# Minibinder variants against CheD

The target was the probable chemoreceptor glutamine deamidase CheD.

Target sequence: MSQAVNVGISDMKIVNVPNGLISYALGSCVGICIIDKAAKIAGMAHIMLPYNNNSDKSNVFKYADTGIDEMIRQMERLGGLRSRMIAKIAGGAKMFDIKGSSTIGNIGERNVAATKETLQKLKIKLFAEDVGLNYGRTITFDSVTGNLTIKSFGKDLKVI

Starting binder sequence: PSKLFLQFKNIMVKLLEKLVELGIITEKTLEERKKWLEEFPGENKEQIKYAFKNIMEDIYAFISPQIDAKKLKKLKKEMKKRKKEFKKVIKQ

Co-folded model of the target and the binder:
Amino acid sequence: MSQAVNVGISDMKIVNVPNGLISYALGSCVGICIIDKAAKIAGMAHIMLPYNNNSDKSNVFKYADTGIDEMIRQMERLGGLRSRMIAKIAGGAKMFDIKGSSTIGNIGERNVAATKETLQKLKIKLFAEDVGLNYGRTITFDSVTGNLTIKSFGKDLKVI
Amino acid sequence: PSKLFLQFKNIMVKLLEKLVELGIITEKTLEERKKWLEEFPGENKEQIKYAFKNIMEDIYAFISPQIDAKKLKKLKKEMKKRKKEFKKVIKQ
């Protein structure tokens, strides 16, 4: 991996081999990483919310449904094929206990569910995930290997 | 840890302490997040800038839909104060 391009919240980047992708401090947000090894491209989106229910056109990458769709379309324009694409995801944690709030239906869980539903509808294979729980994650996606490296509070590096 | 990292951590702790005071988050959450901030993996200026932005947006996205309008107004005010403080720290 030569250089890691930063993917901020509500943003998406696509890189060519051998460049990588990094996103810092994922809480309830989900990082969606997609690679097409034959096309030698990799993408990462950092989404905040599950669905673009109000047809927000100002930033499609804020939402899992529109963000993943647009990332895949851009990868296709660069020579990617959905049949070769694999996805790995991380994030969707419950970072805060809100007084009176339920753990069921929290935004992190909803983001993960929307991400998985969207990948399934777009026929992108989900190869690996490190989602939920209660800690933040910093993730690095390697366009050469397809490895997703996750660094978390008090934990050894995890590679999926 | 760098001087910038310690200033970043202090700003984030102040925000979390205020959110406990306002009844928005629990004391348990404050203590858990303080531990996470102690072991934050990025310490150069660029990494801290991106982390601050991402954490602030994540706090807002996670908390805002789960609190009433009165508390939401207080959350926005406190976050604005901490963003201002962080901008000063980054500029030195």

All structures and effects on binding described here were predicted by computer, not measured.

## Helix 2 and the loop after helix 3

The first variant carried K35->E in binder helix 2, and it ranked about the same as the starting design, which remained the incumbent. K35 had rested against target F153, whereas the glutamate found no lasting partner, and binder I63 lost touch with target F96. The lysine's contact apparently contributed little.

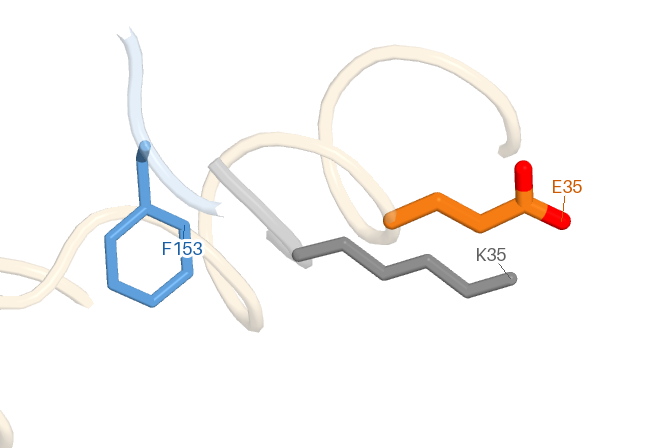
K35->E near target F153, with the old side chain in gray, the new one in orange and the target in blue. These views use one predicted model apiece and draw its polar contacts as dashes; the discussion ignores those that don't recur across predictions.

I67->V, in the loop after binder helix 3, left the ranking essentially unchanged. The isoleucine had only grazed target I98, and the shorter valine made no stable contact. Binder I63 again came away from target F96. Position 67 seemed too peripheral for the missing carbon to matter.

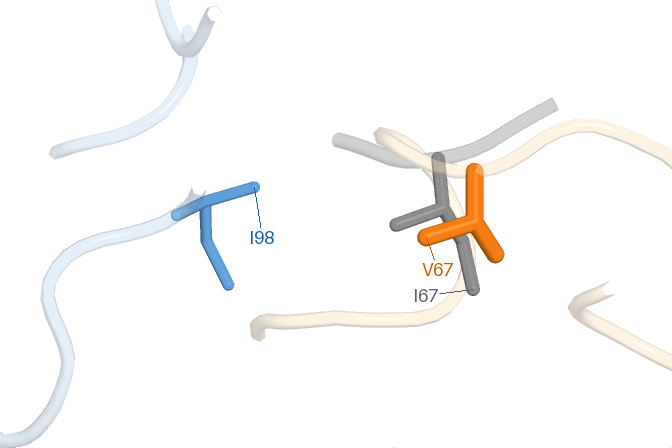
I67->V beside target I98.

R33->E, in helix 2, was disfavored by the calculation. The arginine had hydrogen-bonded to the backbone of target M95 and N134 while lying against M95 and F96. Glutamate is shorter and cannot donate hydrogen bonds to backbone carbonyls, a likely reason for the loss. The variant could not be placed reliably, so its own contacts were unknown.

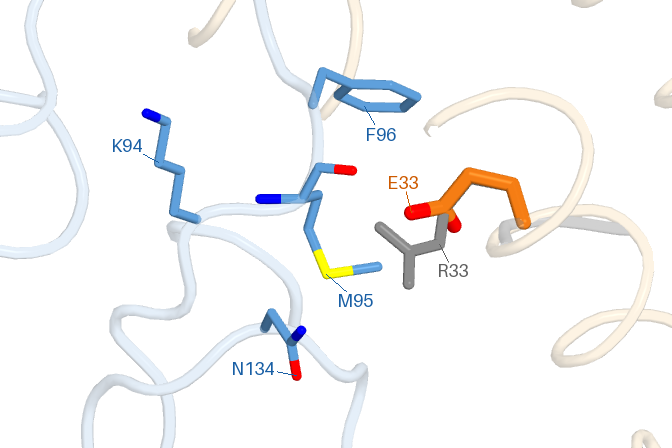
R33->E overlaid on the incumbent's pose, with target K94, M95, F96 and N134.

Further along helix 2, E39->W produced neither a predicted gain nor a loss and was set aside. The glutamate had touched target F153, and the tryptophan spread across K151 and S152 as well. Binder Q66 gained a hydrogen bond to the backbone of target G105, but binder P41 left target K151. The large ring may simply have traded one contact for another.

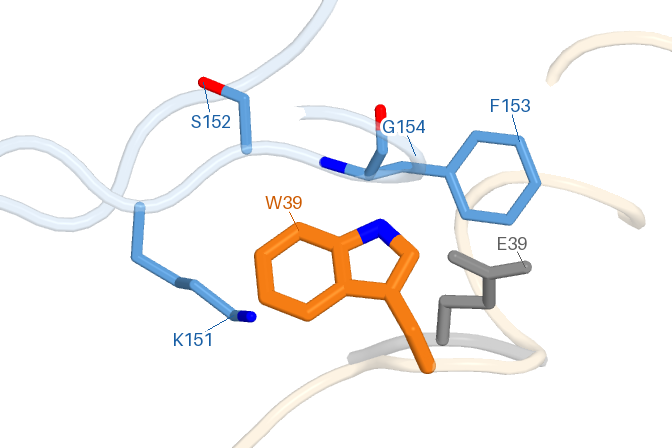
E39->W with target K151, S152, F153 and G154.

## Helix 3 and the surroundings of target F96

The next variant combined D58->L and I63->F in helix 3 and ranked worse. D58 had sat against target G27 and S28, hydrogen-bonding to the S28 side chain and the backbone of S28 and C29. I63 had touched target F96 and I98. No dependable pose emerged for the variant. Leucine cannot accept hydrogen bonds as a carboxylate does, and phenylalanine might have crowded its neighbors, but the pairing left the cause unresolved.

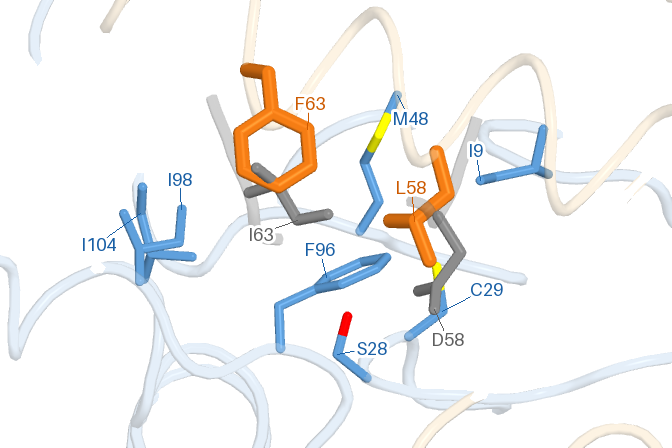
D58->L and I63->F with target residues including S28, C29, F96 and I98.

I59->M, also in helix 3, gave a predicted gain, and this variant became the incumbent. Both side chains lay against target F96, so no new partner explained the result. Methionine is longer and more flexible than the branched isoleucine, and it may have fitted the aromatic ring more closely.

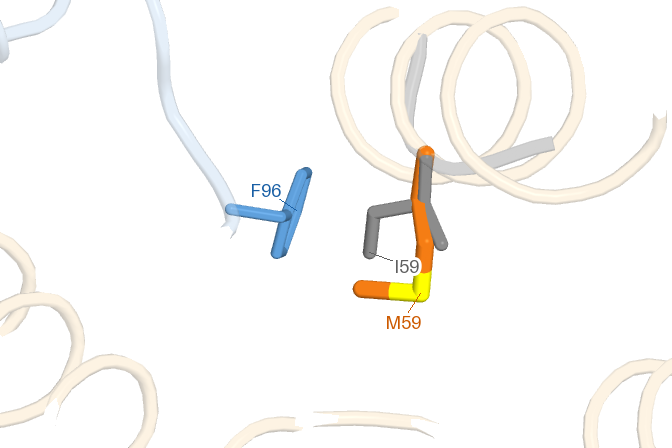
I59->M next to target F96.

With M59 in place, L16->Y in helix 1 and I55->V in helix 3 together ranked level with the incumbent, and neither was kept. The tyrosine settled against target F96, which the leucine had only brushed, while the valine nearly lost the isoleucine's contact with target A25. Among other shifts, binder Q47 gained a hydrogen bond to target Y24, and binder R33 lost its bond to target N134. The effects may have cancelled, or each may have been small.

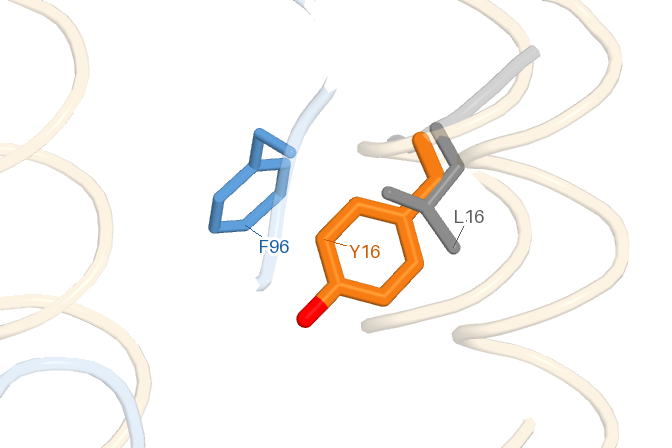
L16->Y beside target F96.

Pairing E57->W with F62->I in helix 3 brought a predicted loss. The tryptophan kept the glutamate's contact with target I9 and also reached M48. At position 62, isoleucine retained target I107 and picked up S28, but gave up F96 and I98. Removing the phenyl ring from that hydrophobic cluster was a plausible cost, although the tryptophan could also have contributed.

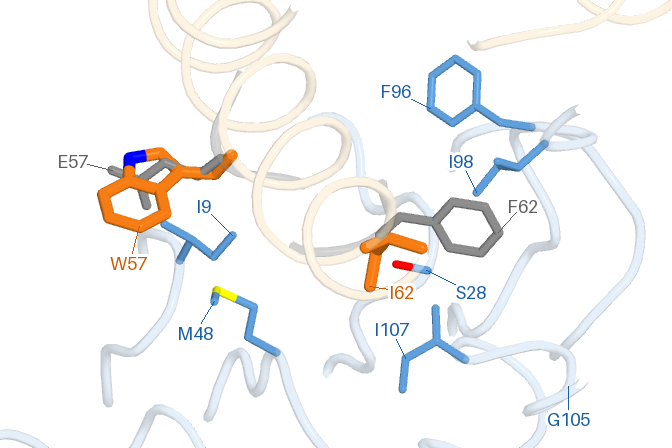
E57->W and F62->I with target residues including I9, S28, M48, F96, I98 and I107.

## The target loop from F96 to S101

The calculation disfavored E32->I in helix 2. The glutamate had lain near the like charge of target D97, so removing it might have been expected to help, yet the variant had no trustworthy pose. The contacts did not explain this. One possibility was that a branched hydrophobic residue suited this helical position poorly.

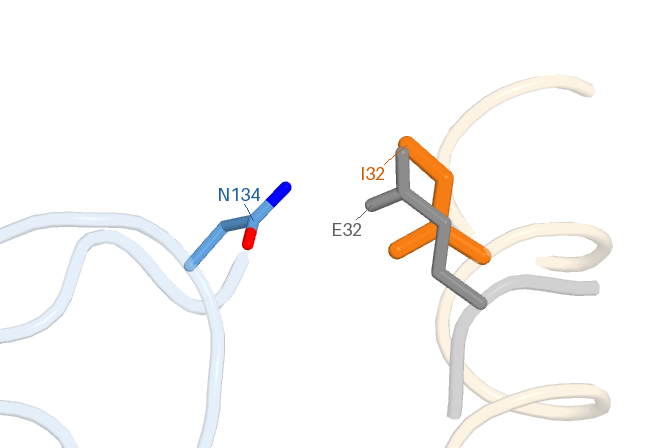
E32->I with target N134.

T29->S and K35->E, both in helix 2, ranked better together and were carried forward. Like threonine, the serine touched target F96 and hydrogen-bonded to the backbone of D97. K35 had no stable partner in this incumbent, and E35 only skimmed target F153, so the contacts offered little explanation. The earlier neutral result for K35->E hinted at a role for the serine, but that test preceded M59, and T29->S was not tried alone.

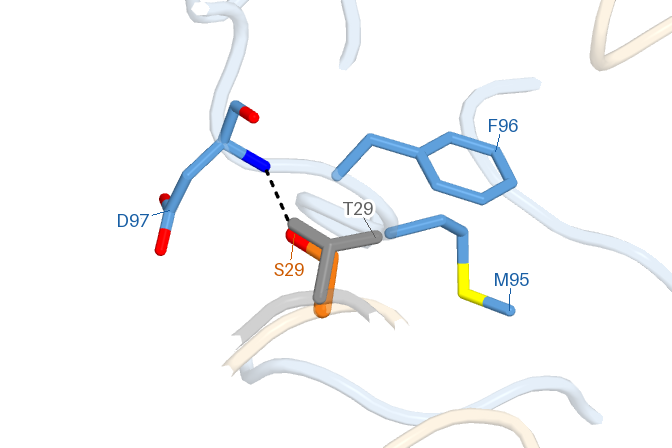
T29->S alongside target M95, F96 and D97.

A variant with E57->D and Q66->F in helix 3 ranked worse than the new incumbent. The shorter aspartate still touched target I9. The phenylalanine lay against target I98 and S101 but could not reproduce the glutamine's hydrogen bond to S101. Either that missing bond or aspartate's weaker tendency to form helices could have mattered, and this variant could not separate them.

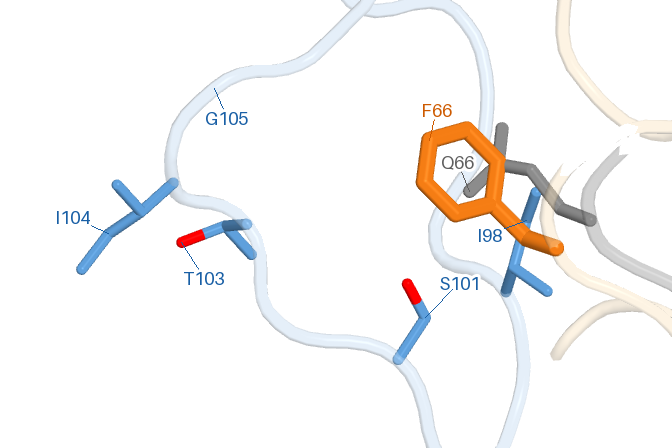
Q66->F with target I98, S101, T103, I104 and G105.

## The end of helix 2 and the adjoining loop

E43->L, in the loop between binder helices 2 and 3, produced a large predicted gain and became part of the incumbent. The glutamate had made no persistent contact, whereas the leucine packed against target Y24. Binder Y50 left Y24 and gained target G8, binder N54 reached target H46, and binder E39 hydrogen-bonded to target T138, although binder W36 lost target F153. A nonpolar side chain probably covered the tyrosine ring well and allowed the surrounding interface to settle.

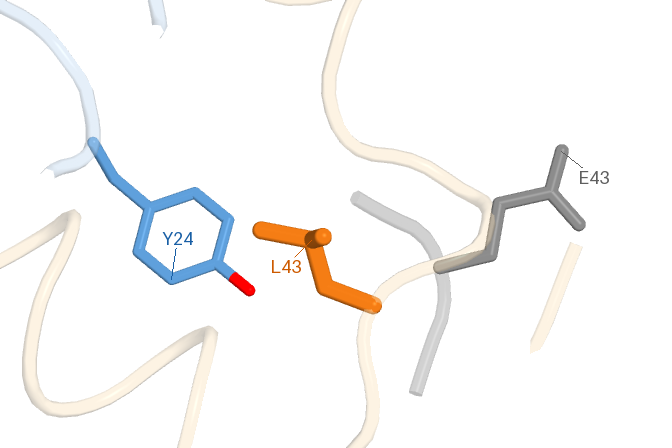
E43->L beside target Y24.

F40->I, at the end of helix 2, ranked far worse. The phenylalanine had rested on target A25, while the isoleucine met F153 instead. Binder E35 and E38 both came off target F153, and the hydrogen bond from binder E39 to target T138 disappeared. These wider changes suggested that the ring helped to seat this whole end of the helix.

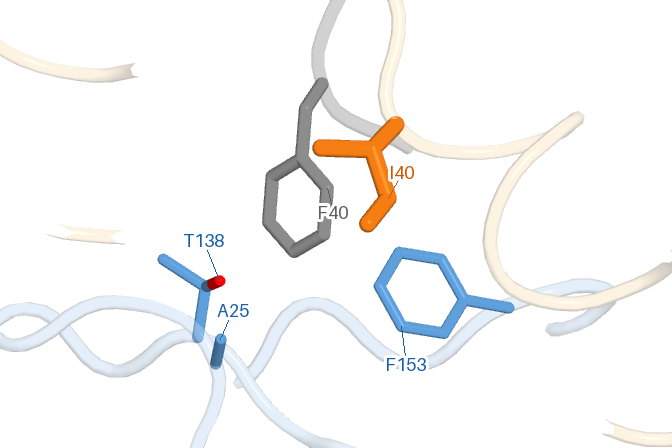
F40->I with target A25, T138 and F153.

Making E35->K and W36->Q together in helix 2 led to a predicted loss. The lysine gave up the glutamate's contact with target F153. W36 had spanned target A25, M95 and G136, whereas the glutamine lay against Y135 and F153. Binder F40 also lost target A25, and binder E39 its bond to target T138. Since exchanging lysine and glutamate at position 35 had earlier been neutral, the missing indole ring was the likelier cause, though it was not isolated.

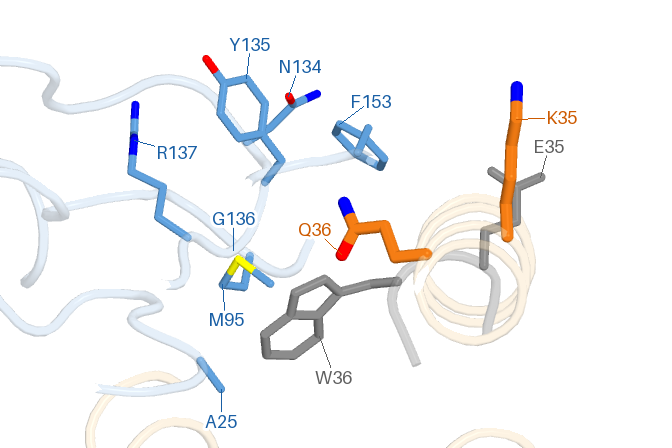
E35->K and W36->Q with target residues including A25, M95, Y135, G136 and F153.

## The surfaces around target I98 and Y24

Q66->E, at the end of helix 3, made no appreciable difference to the ranking, and the glutamine stayed. Glutamate preserved both the contact with target I98 and the hydrogen bond to S101, and it also touched T103. Binder F62 gained target N106. The similar shapes of the two side chains probably mattered more here than their charge.

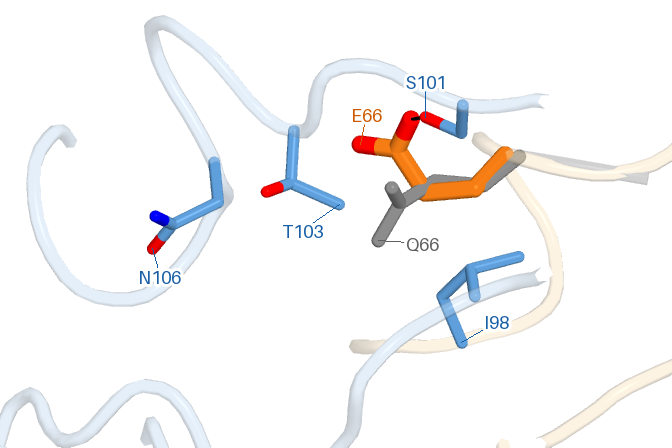
Q66->E among target I98, S101, T103 and N106.

The combination of L43->D in the loop and F62->Y in helix 3 was strongly disfavored by the calculation. The aspartate lost the leucine's contact with target Y24. The tyrosine kept the phenylalanine's partners, target K94, F96, I98 and I107, and added S28 and a hydrogen bond to the F96 backbone. Elsewhere, binder L16 left target F96, and binder E39 lost its bond to target T138. The result fitted the earlier preference for leucine over an acid at position 43, though a cost from the tyrosine could not be excluded.

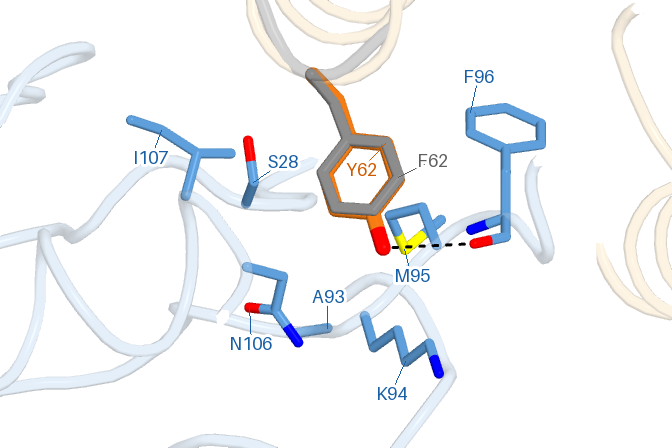
F62->Y with target residues including S28, K94, F96 and I107.

On its own, Q66->F ranked about even with the incumbent and was not adopted. The ring gave up the hydrogen bond to target S101 but lay across I98, S101, T103 and N106. Binder L16 lost target F96, and binder E32 approached the like charge of target D97. Broader packing may have offset these costs. The result pointed toward E57->D in the earlier paired loss, although the incumbent had since changed.

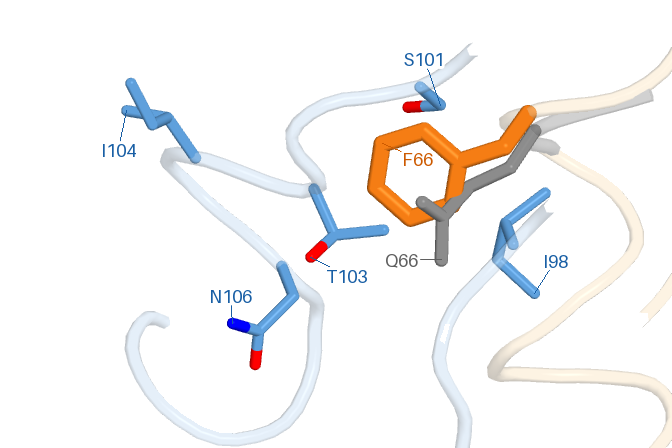
Q66->F with target I98, S101, T103, I104 and N106.

## The interface as a whole

The best design carried T29->S, K35->E, E43->L and I59->M. It ranked far better than the start, and its interface was predicted with confidence.

Final binder sequence: PSKLFLQFKNIMVKLLEKLVELGIITEKSLEERKEWLEEFPGLNKEQIKYAFKNIMEDMYAFISPQIDAKKLKKLKKEMKKRKKEFKKVIKQ

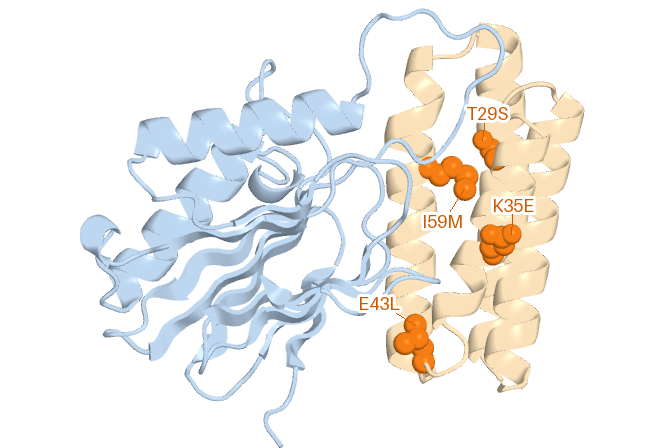
The final complex, with CheD in pale blue, the binder in pale orange and the side chains that differ from the start as orange spheres.

The predictions favored hydrophobic cover on two regions of CheD. Around target Y24 and A25, they preferred leucine to an acid at binder position 43 and phenylalanine to isoleucine at 40, both by large margins, and probably tryptophan at 36. Around target F96, they preferred methionine at binder position 59, with F62 and I63 supported less directly by paired edits.

The favored designs also hydrogen-bonded to the target's backbone. Binder R33 reached target M95 and N134, a small hydroxyl side chain at binder position 29 met target D97, and binder D58, tested only in a pair, engaged target S28 and C29.

Binder positions 35, 39, 66 and 67 tolerated the single edits tried, and extra contacts there brought no predicted gain. The calculations argued against acids at 33 or 43 and isoleucine at 32 or 40. More tentatively, they also disfavored aspartate at 57, a nonpolar residue at 58 and the removal of the aromatic rings at 36 and 62.